The target is a universal stress protein with a UspA domain, from Alteromonadales. The binding site combines its C-terminal strand, which pairs with a strand of the binder, with the neighbouring helices and loops.

Target sequence: MSLKHILMPVDLAFNELVEREVSMALKLLDDDGVIDILFVDDTASHRRMAITAVSDRLTEKHSATELAVQAMFDAIIPKWNRGRCIIRHGAVSDEVVAQAKKSNADAIVMASAKPKFRSYLLGSNAAKIVRHAHCSVFVVR

Starting minibinder, 65 residues: DDNYAIAFLPYKDIEDTGAPRFPALFNADTAELIDQDGPSDPKERERGEKIIPALLEKIRKKNKR

The predicted pose of the binder on its target:
């Protein structure tokens, strides 16, 4: 099984699951493969920020998010395996599936809040991604 | 606490959109298959039975040195 391109959706607040996501992605990835990270901002506030972003002074909050995502990318992905650092706005599952298809990702590696050990139940975003992705999906817990 | 992962692998041609995926639970550190669920169709099950061992062997090789 050849895996040259992995898409890894991330949450800026989660540090323990990010380590498990990266570890899984690197174990799956071919030696010459790359990992893209994807942050999807799906908060209601993104609509207000888009409306209020009529001045350069109001764009500083978007730049802080971009810097934080980039800093995470540089901290967690080894230099040799770095693909793209991607930010999208919208529904998480829709944007993840769309980006995986656009990038022709070989797999998605993601985290989900842990259900019981023998349960395959997923959160709503993970379940939608598993249902609609064109590629294999790996969920760490 | 063990480092578990779930693989959701496609069992049908991608041309059939919405094809079901069946989970395989494994230990990411040992590459041990813990549990799996699968389709009742023998053809789809046979495909999954070939893919999962190859995946786990790749992980095992990465875990060594």
């Amino acid at each position: 099984m050849s895996l040259k391109h992995i898409l890894m959706p991330v949450d800026l607040a989660f540090n323990e699951l990010v380590e498990r996501e990266v570890s899984m992605a690197l174990k799956l990835l071919d030696d010459d493969g790359v990992i893209d990270i994807l942050f999807v901002d799906d908060t209601a506030s993104h609509r207000r920020m888009a409306i209020t972003a009529v001045s350069d002074r109001l764009t500083e909050k978007h730049s802080a998010t971009e810097l934080a995502v980039q800093a995470m990318f540089d901290a967690i992905i080894p230099k040799w395996n770095r693909g793209r650092c991607i930010i999208r706005h919208g529904a998480v599952s829709d944007e993840v599936v769309a980006q995986a298809k656009k990038s022709n990702a070989d797999a998605i590696v993601m985290a989900s809040a842990k259900p019981k050990f023998r349960s395959y139940l997923l959160g709503s975003n993970a379940a939608k991604i598993v249902r609609h992705a064109h590629c294999s999906v790996f969920v760490v817990r | 606490d063990d480092n578990y992962a779930i693989a959701f692998l496609p069992y049908k041609d991608i041309e059939d959109t919405g094809a079901p995926r069946f989970p395989a639970l494994f230990n990411a550190d040992t590459a041990e298959l813990i549990d799996q669920d699968g389709p009742s169709d023998p053809k789809e099950r046979e495909r999954g039975e070939k893919i999962i061992p190859a995946l786990l062997e790749k992980i095992r090789k990465k875990n060594k040195r």

All structures and binding effects here are computed predictions rather than measurements. Each round mutates the baseline, meaning the best design so far, and mutations always refer to binder residues.

In round 1, the binder with Y4→W and P10→Q is predicted to be comparable to the baseline. Both sit on its first strand. Tyrosine lies against target F117 and makes a backbone hydrogen bond with target R141, whereas tryptophan only rests on R141. Glutamine replaces proline's packing on target S136 with a backbone hydrogen bond and touches target C135. Gains and losses may cancel, and neither mutation is kept.

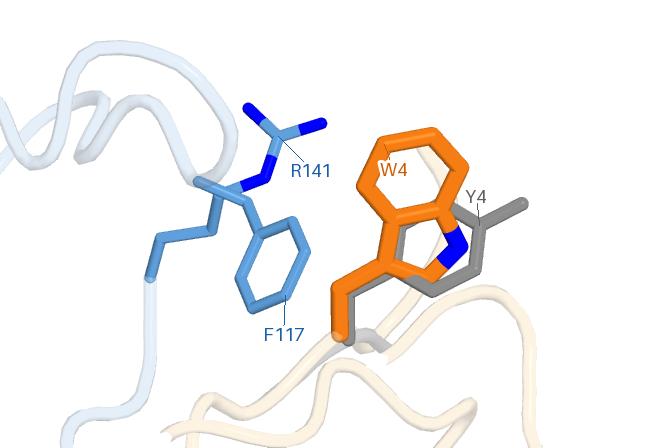
Y4→W near target F117 and R141, with the old side chain gray, the new one orange and target residues blue. In every panel, a dashed line is a polar contact in that particular model; the text follows the consensus of the predictions, so the two can differ.

In round 2, it would seem that D35→W and K58→R leave predicted affinity where it was. On the third strand, tryptophan trades a hydrogen bond to target Y120 for packing. In the helix, arginine keeps lysine's positive charge, its salt bridge to target D30 and its hydrogen bonds to the target backbone at M1 and L28. The baseline stays.

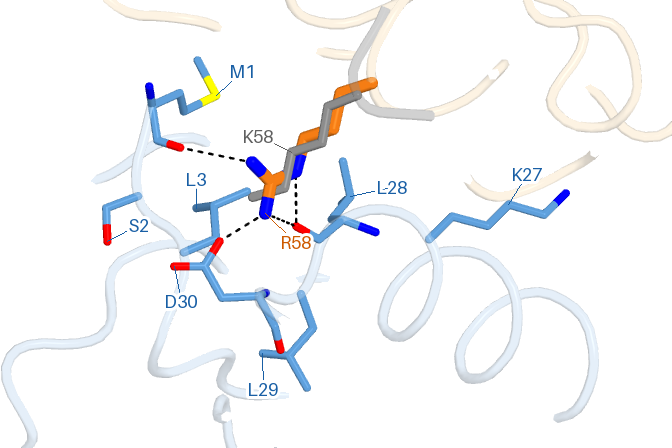
K58→R beside target M1, L28 and D30.

Relative to the baseline, I34→Y in round 3 is expected to bind about the same. This third-strand position has no steady target contact until the longer tyrosine reaches target R118. Binder D2 also pairs with R118, but binder D29 loses its salt bridge to target K27. The mutation is dropped.

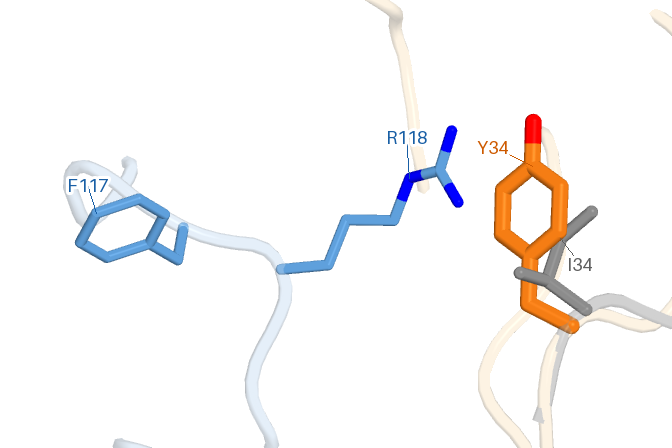
I34→Y near target F117 and R118.

Round 4 brings T17→E, and modelled binding is preserved. The loop threonine has no lasting partner, while glutamate forms a salt bridge with target K101. Such pairs often earn little because water already solvates both charges, and some contacts with target K27 and L28 also lapse. Threonine stays.

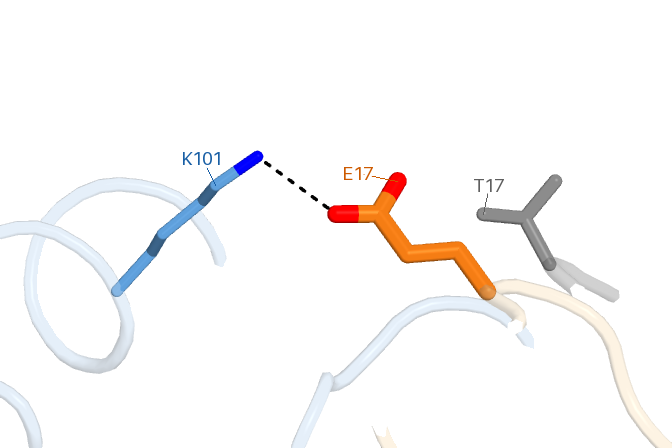
T17→E with target K101.

In round 5, the binder with A5→V and R21→K is predicted to be stronger than the baseline. On the first strand, alanine only grazes the target, but valine settles against target M24, F138 and V140, a hydrophobic patch suited to its extra methyl groups. On the second strand, lysine retains arginine's hydrogen bonds to the backbone of target V130 and A133 and adds packing against both. Either could be responsible, and both are carried forward.

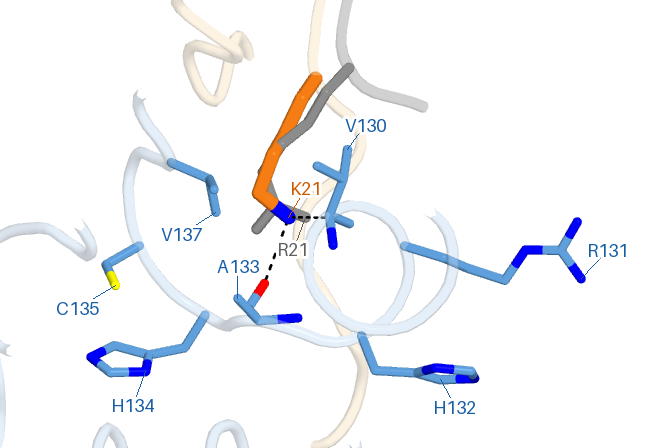
R21→K beside target V130 and A133.

In round 6, F8→V and P10→A would seem to lower predicted affinity. Phenylalanine nestles among target L122, V130, V137 and V139. Valine preserves the strand pairing, but its side chain reaches only V130. Alanine keeps proline's contact with target C135 and forms a backbone hydrogen bond to S136, much like the glutamine tolerated earlier, so the missing aromatic ring is the likelier cause. Both are discarded.

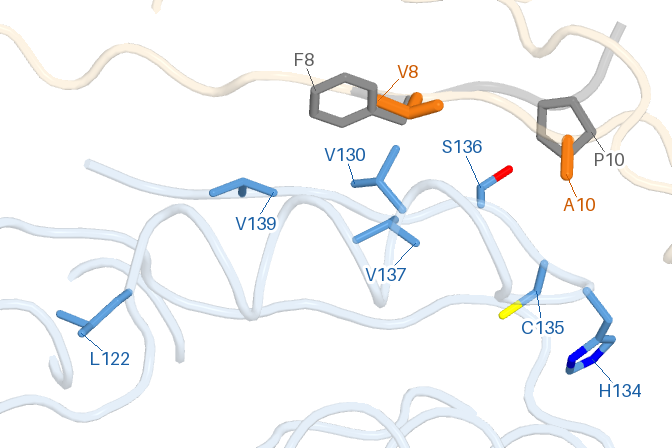
F8→V and P10→A with target L122, V130, C135, S136 and V139.

Relative to the baseline, D2→E with Y4→N in round 7 is expected to bind better. Glutamate in the N-terminal loop keeps the backbone hydrogen bond to target R20, while asparagine gives up tyrosine's bond to target R141. These contacts do not explain the gain. A small shift may help, since binder I6 now meets target P115 and F117, and binder P23 also meets F117. Both mutations join the baseline.

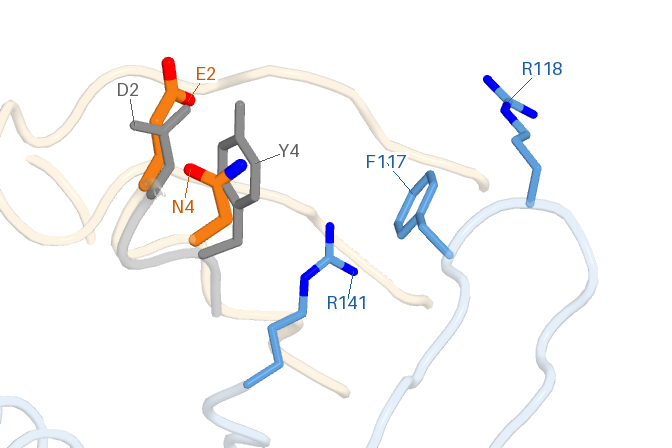
Y4→N and D2→E with target F117, R118 and R141.

Round 8 tries F8→Y, and computed binding is preserved. The ring still fits against target L122, V130 and V139, and the added hydroxyl bonds to the backbone of target Y120. That bond may merely repay the cost of taking the hydroxyl out of water. Phenylalanine stays.

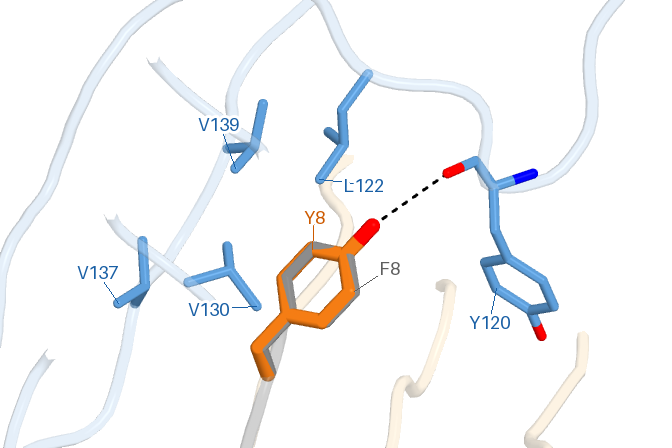
F8→Y among target Y120, L122, V130 and V139.

In round 9, the binder with N4→D and I14→Q is predicted to be weaker than the baseline. Before and after, position 4 only skims the target's terminal strand, and loop position 14 hardly reaches target H134. However, binder D1, E2 and N3 lose contact with target R20. Extra negative charge might rearrange this already acidic end, though the mutations are not separated. Neither is kept.

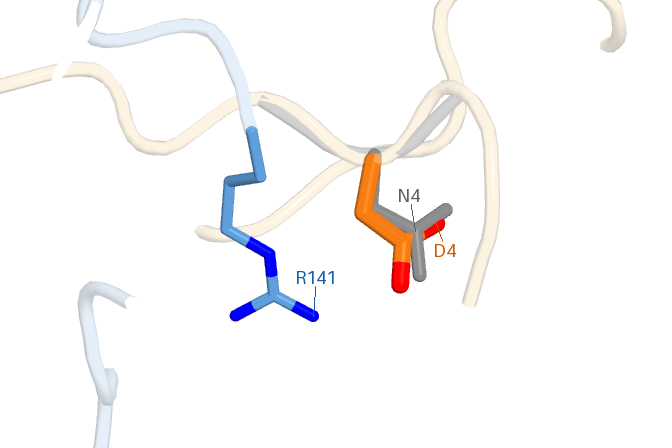
N4→D near target R141.

In round 10, it would seem that F8→Y and G18→N leave modelled affinity unchanged. Tyrosine reproduces phenylalanine's packing, this time without the extra hydrogen bond. In the loop, asparagine keeps glycine's backbone bond to target H132 and adds a side-chain bond, with no evident benefit. The baseline stands.

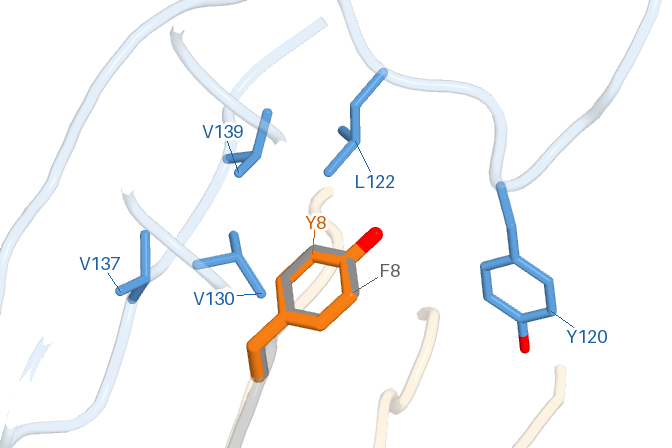
F8→Y with target L122, V130, V137 and V139.

Relative to the baseline, N4→W with L9→S in round 11 is expected to bind far worse. Unlike asparagine, tryptophan lies against target F117 and R118 and makes a backbone bond to R141. Serine loses leucine's faint contact with target F138, and binder A19 loses its backbone bond to target A133. The contacts do not account for so large a drop. Tryptophan is tolerated in round 1, so one possibility is that leucine supports the binder's own first strand. Both mutations are rejected.

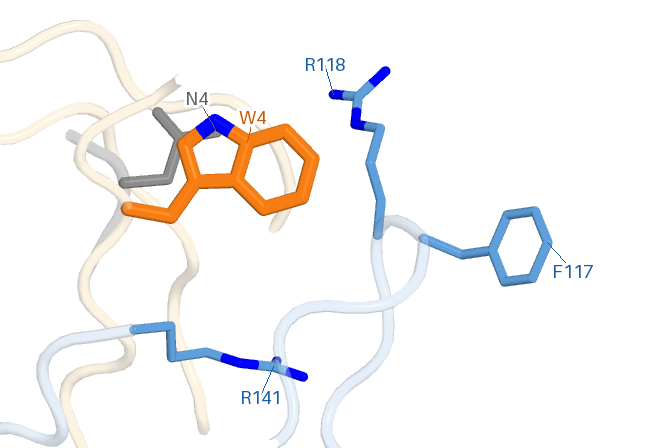
N4→W beside target F117, R118 and R141.

Round 12 combines G18→N with I59→V, and predicted binding is preserved. Asparagine again adds contact with target H132. In the binder's helix, the shorter valine still touches target K27 but no longer reaches M24 or L28. The effects may offset each other or both be small, and neither mutation is retained.

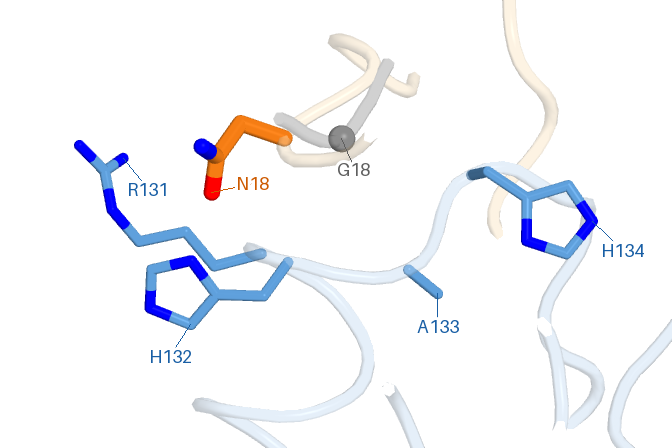
G18→N near target H132 and A133.

In round 13, the binder with A19→P and D37→K, both in loops, is computed to be on a par with the baseline. Proline, which has no amide hydrogen, loses alanine's backbone bond to target A133 and leans on H134. Lysine rests against target Y120, where aspartate makes a hydrogen bond. These exchanges of bonding for packing are not carried forward.

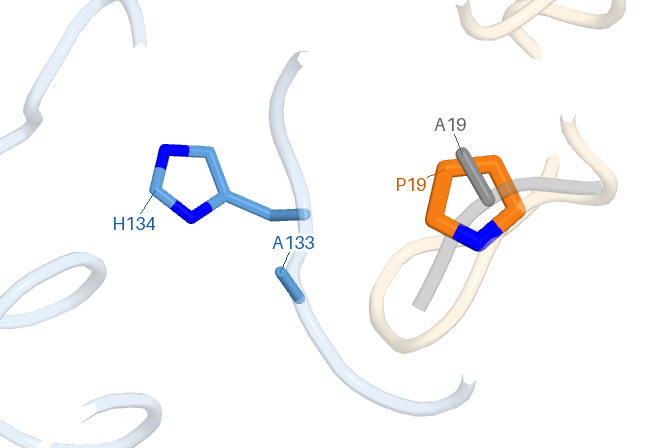
A19→P beside target A133 and H134.

In round 14, it would seem that G38→L leaves predicted affinity higher. Neither residue at this loop position touches the target steadily, so the contacts offer no explanation. Replacing flexible glycine might stiffen the loop or improve packing within the binder. Leucine enters the baseline.

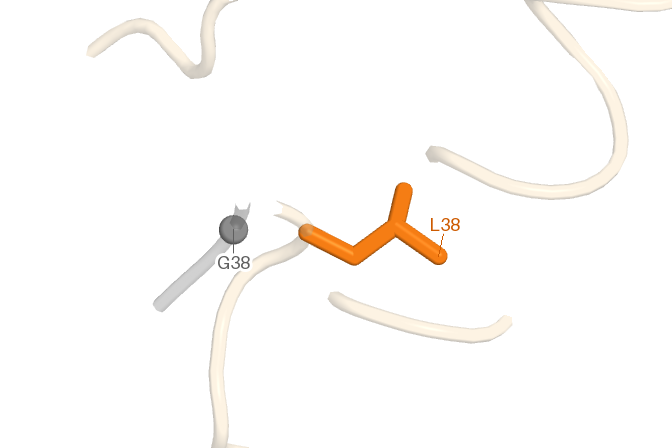
G38→L, with no target residue close enough to be drawn.

Relative to the baseline, E2→V with K62→M in round 15 is expected to bind similarly. Valine keeps the backbone bond to target R20, which needs no particular side chain. In the helix, methionine stays against target K27 but loses lysine's salt bridge to target D31 and its bonds to the backbone of L26 and L29. Those links may be dispensable, or new packing on target R118 by binder L25 and I34 may compensate. The baseline is unchanged.

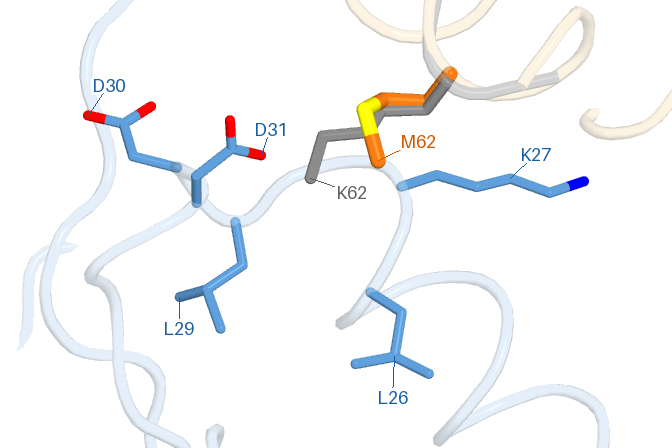
K62→M near target L26, K27, L29 and D31.

Round 16 pairs N4→L with F8→Y, and modelled binding is preserved. Leucine, like asparagine, only brushes the target. Tyrosine keeps the ring's hydrophobic contacts and again bonds to the backbone of target Y120, suggesting that the ring matters more than the hydroxyl. Neither is adopted.

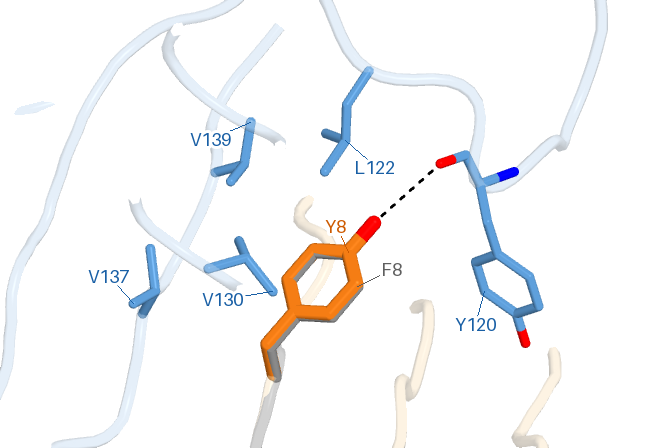
F8→Y beside target Y120, L122, V130 and V139.

The best design comes from round 14 and carries D2→E, Y4→N, A5→V, R21→K and G38→L. It is predicted to bind far better than the starting design, with a confidently modelled interface.

Final sequence: DENNVIAFLPYKDIEDTGAPKFPALFNADTAELIDQDLPSDPKERERGEKIIPALLEKIRKKNKR

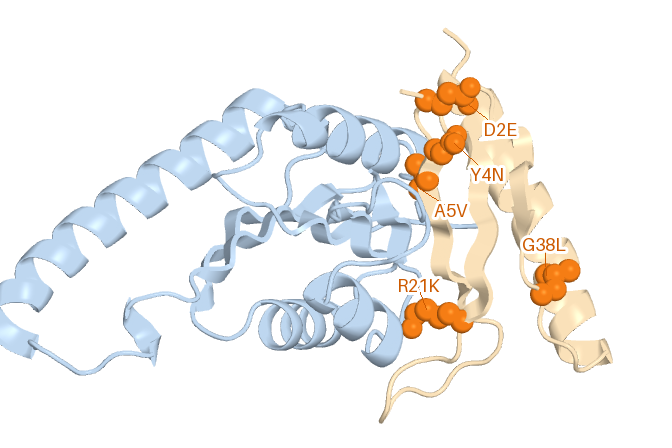
The final complex, with the target pale blue, the binder pale orange and side chains that differ from the start as orange spheres.

For this target, the predictions favor a binder strand whose backbone, at I6 and F8, pairs with target V139 and V137, supported by hydrophobic side chains on both faces. Binder position 8 suits an aromatic ring, phenylalanine or tyrosine, against target L122, V130 and V139, while binder V5 and F26 cover target M24 and F138. Binder K21, favored together with V5, bonds to the backbone of target V130 and A133. The binder's helix adds nonpolar contact through L55 and I59 and positive charge toward target D30 and D31, although it tolerates some substitution.

The predictions also favor leucine over glycine at binder position 38, away from the interface, and show no clear reward for extra polar contacts at the rim. They advise against a small side chain at binder position 8, serine at 9 and aspartate at 4, though each of these warnings rests on a pair of mutations.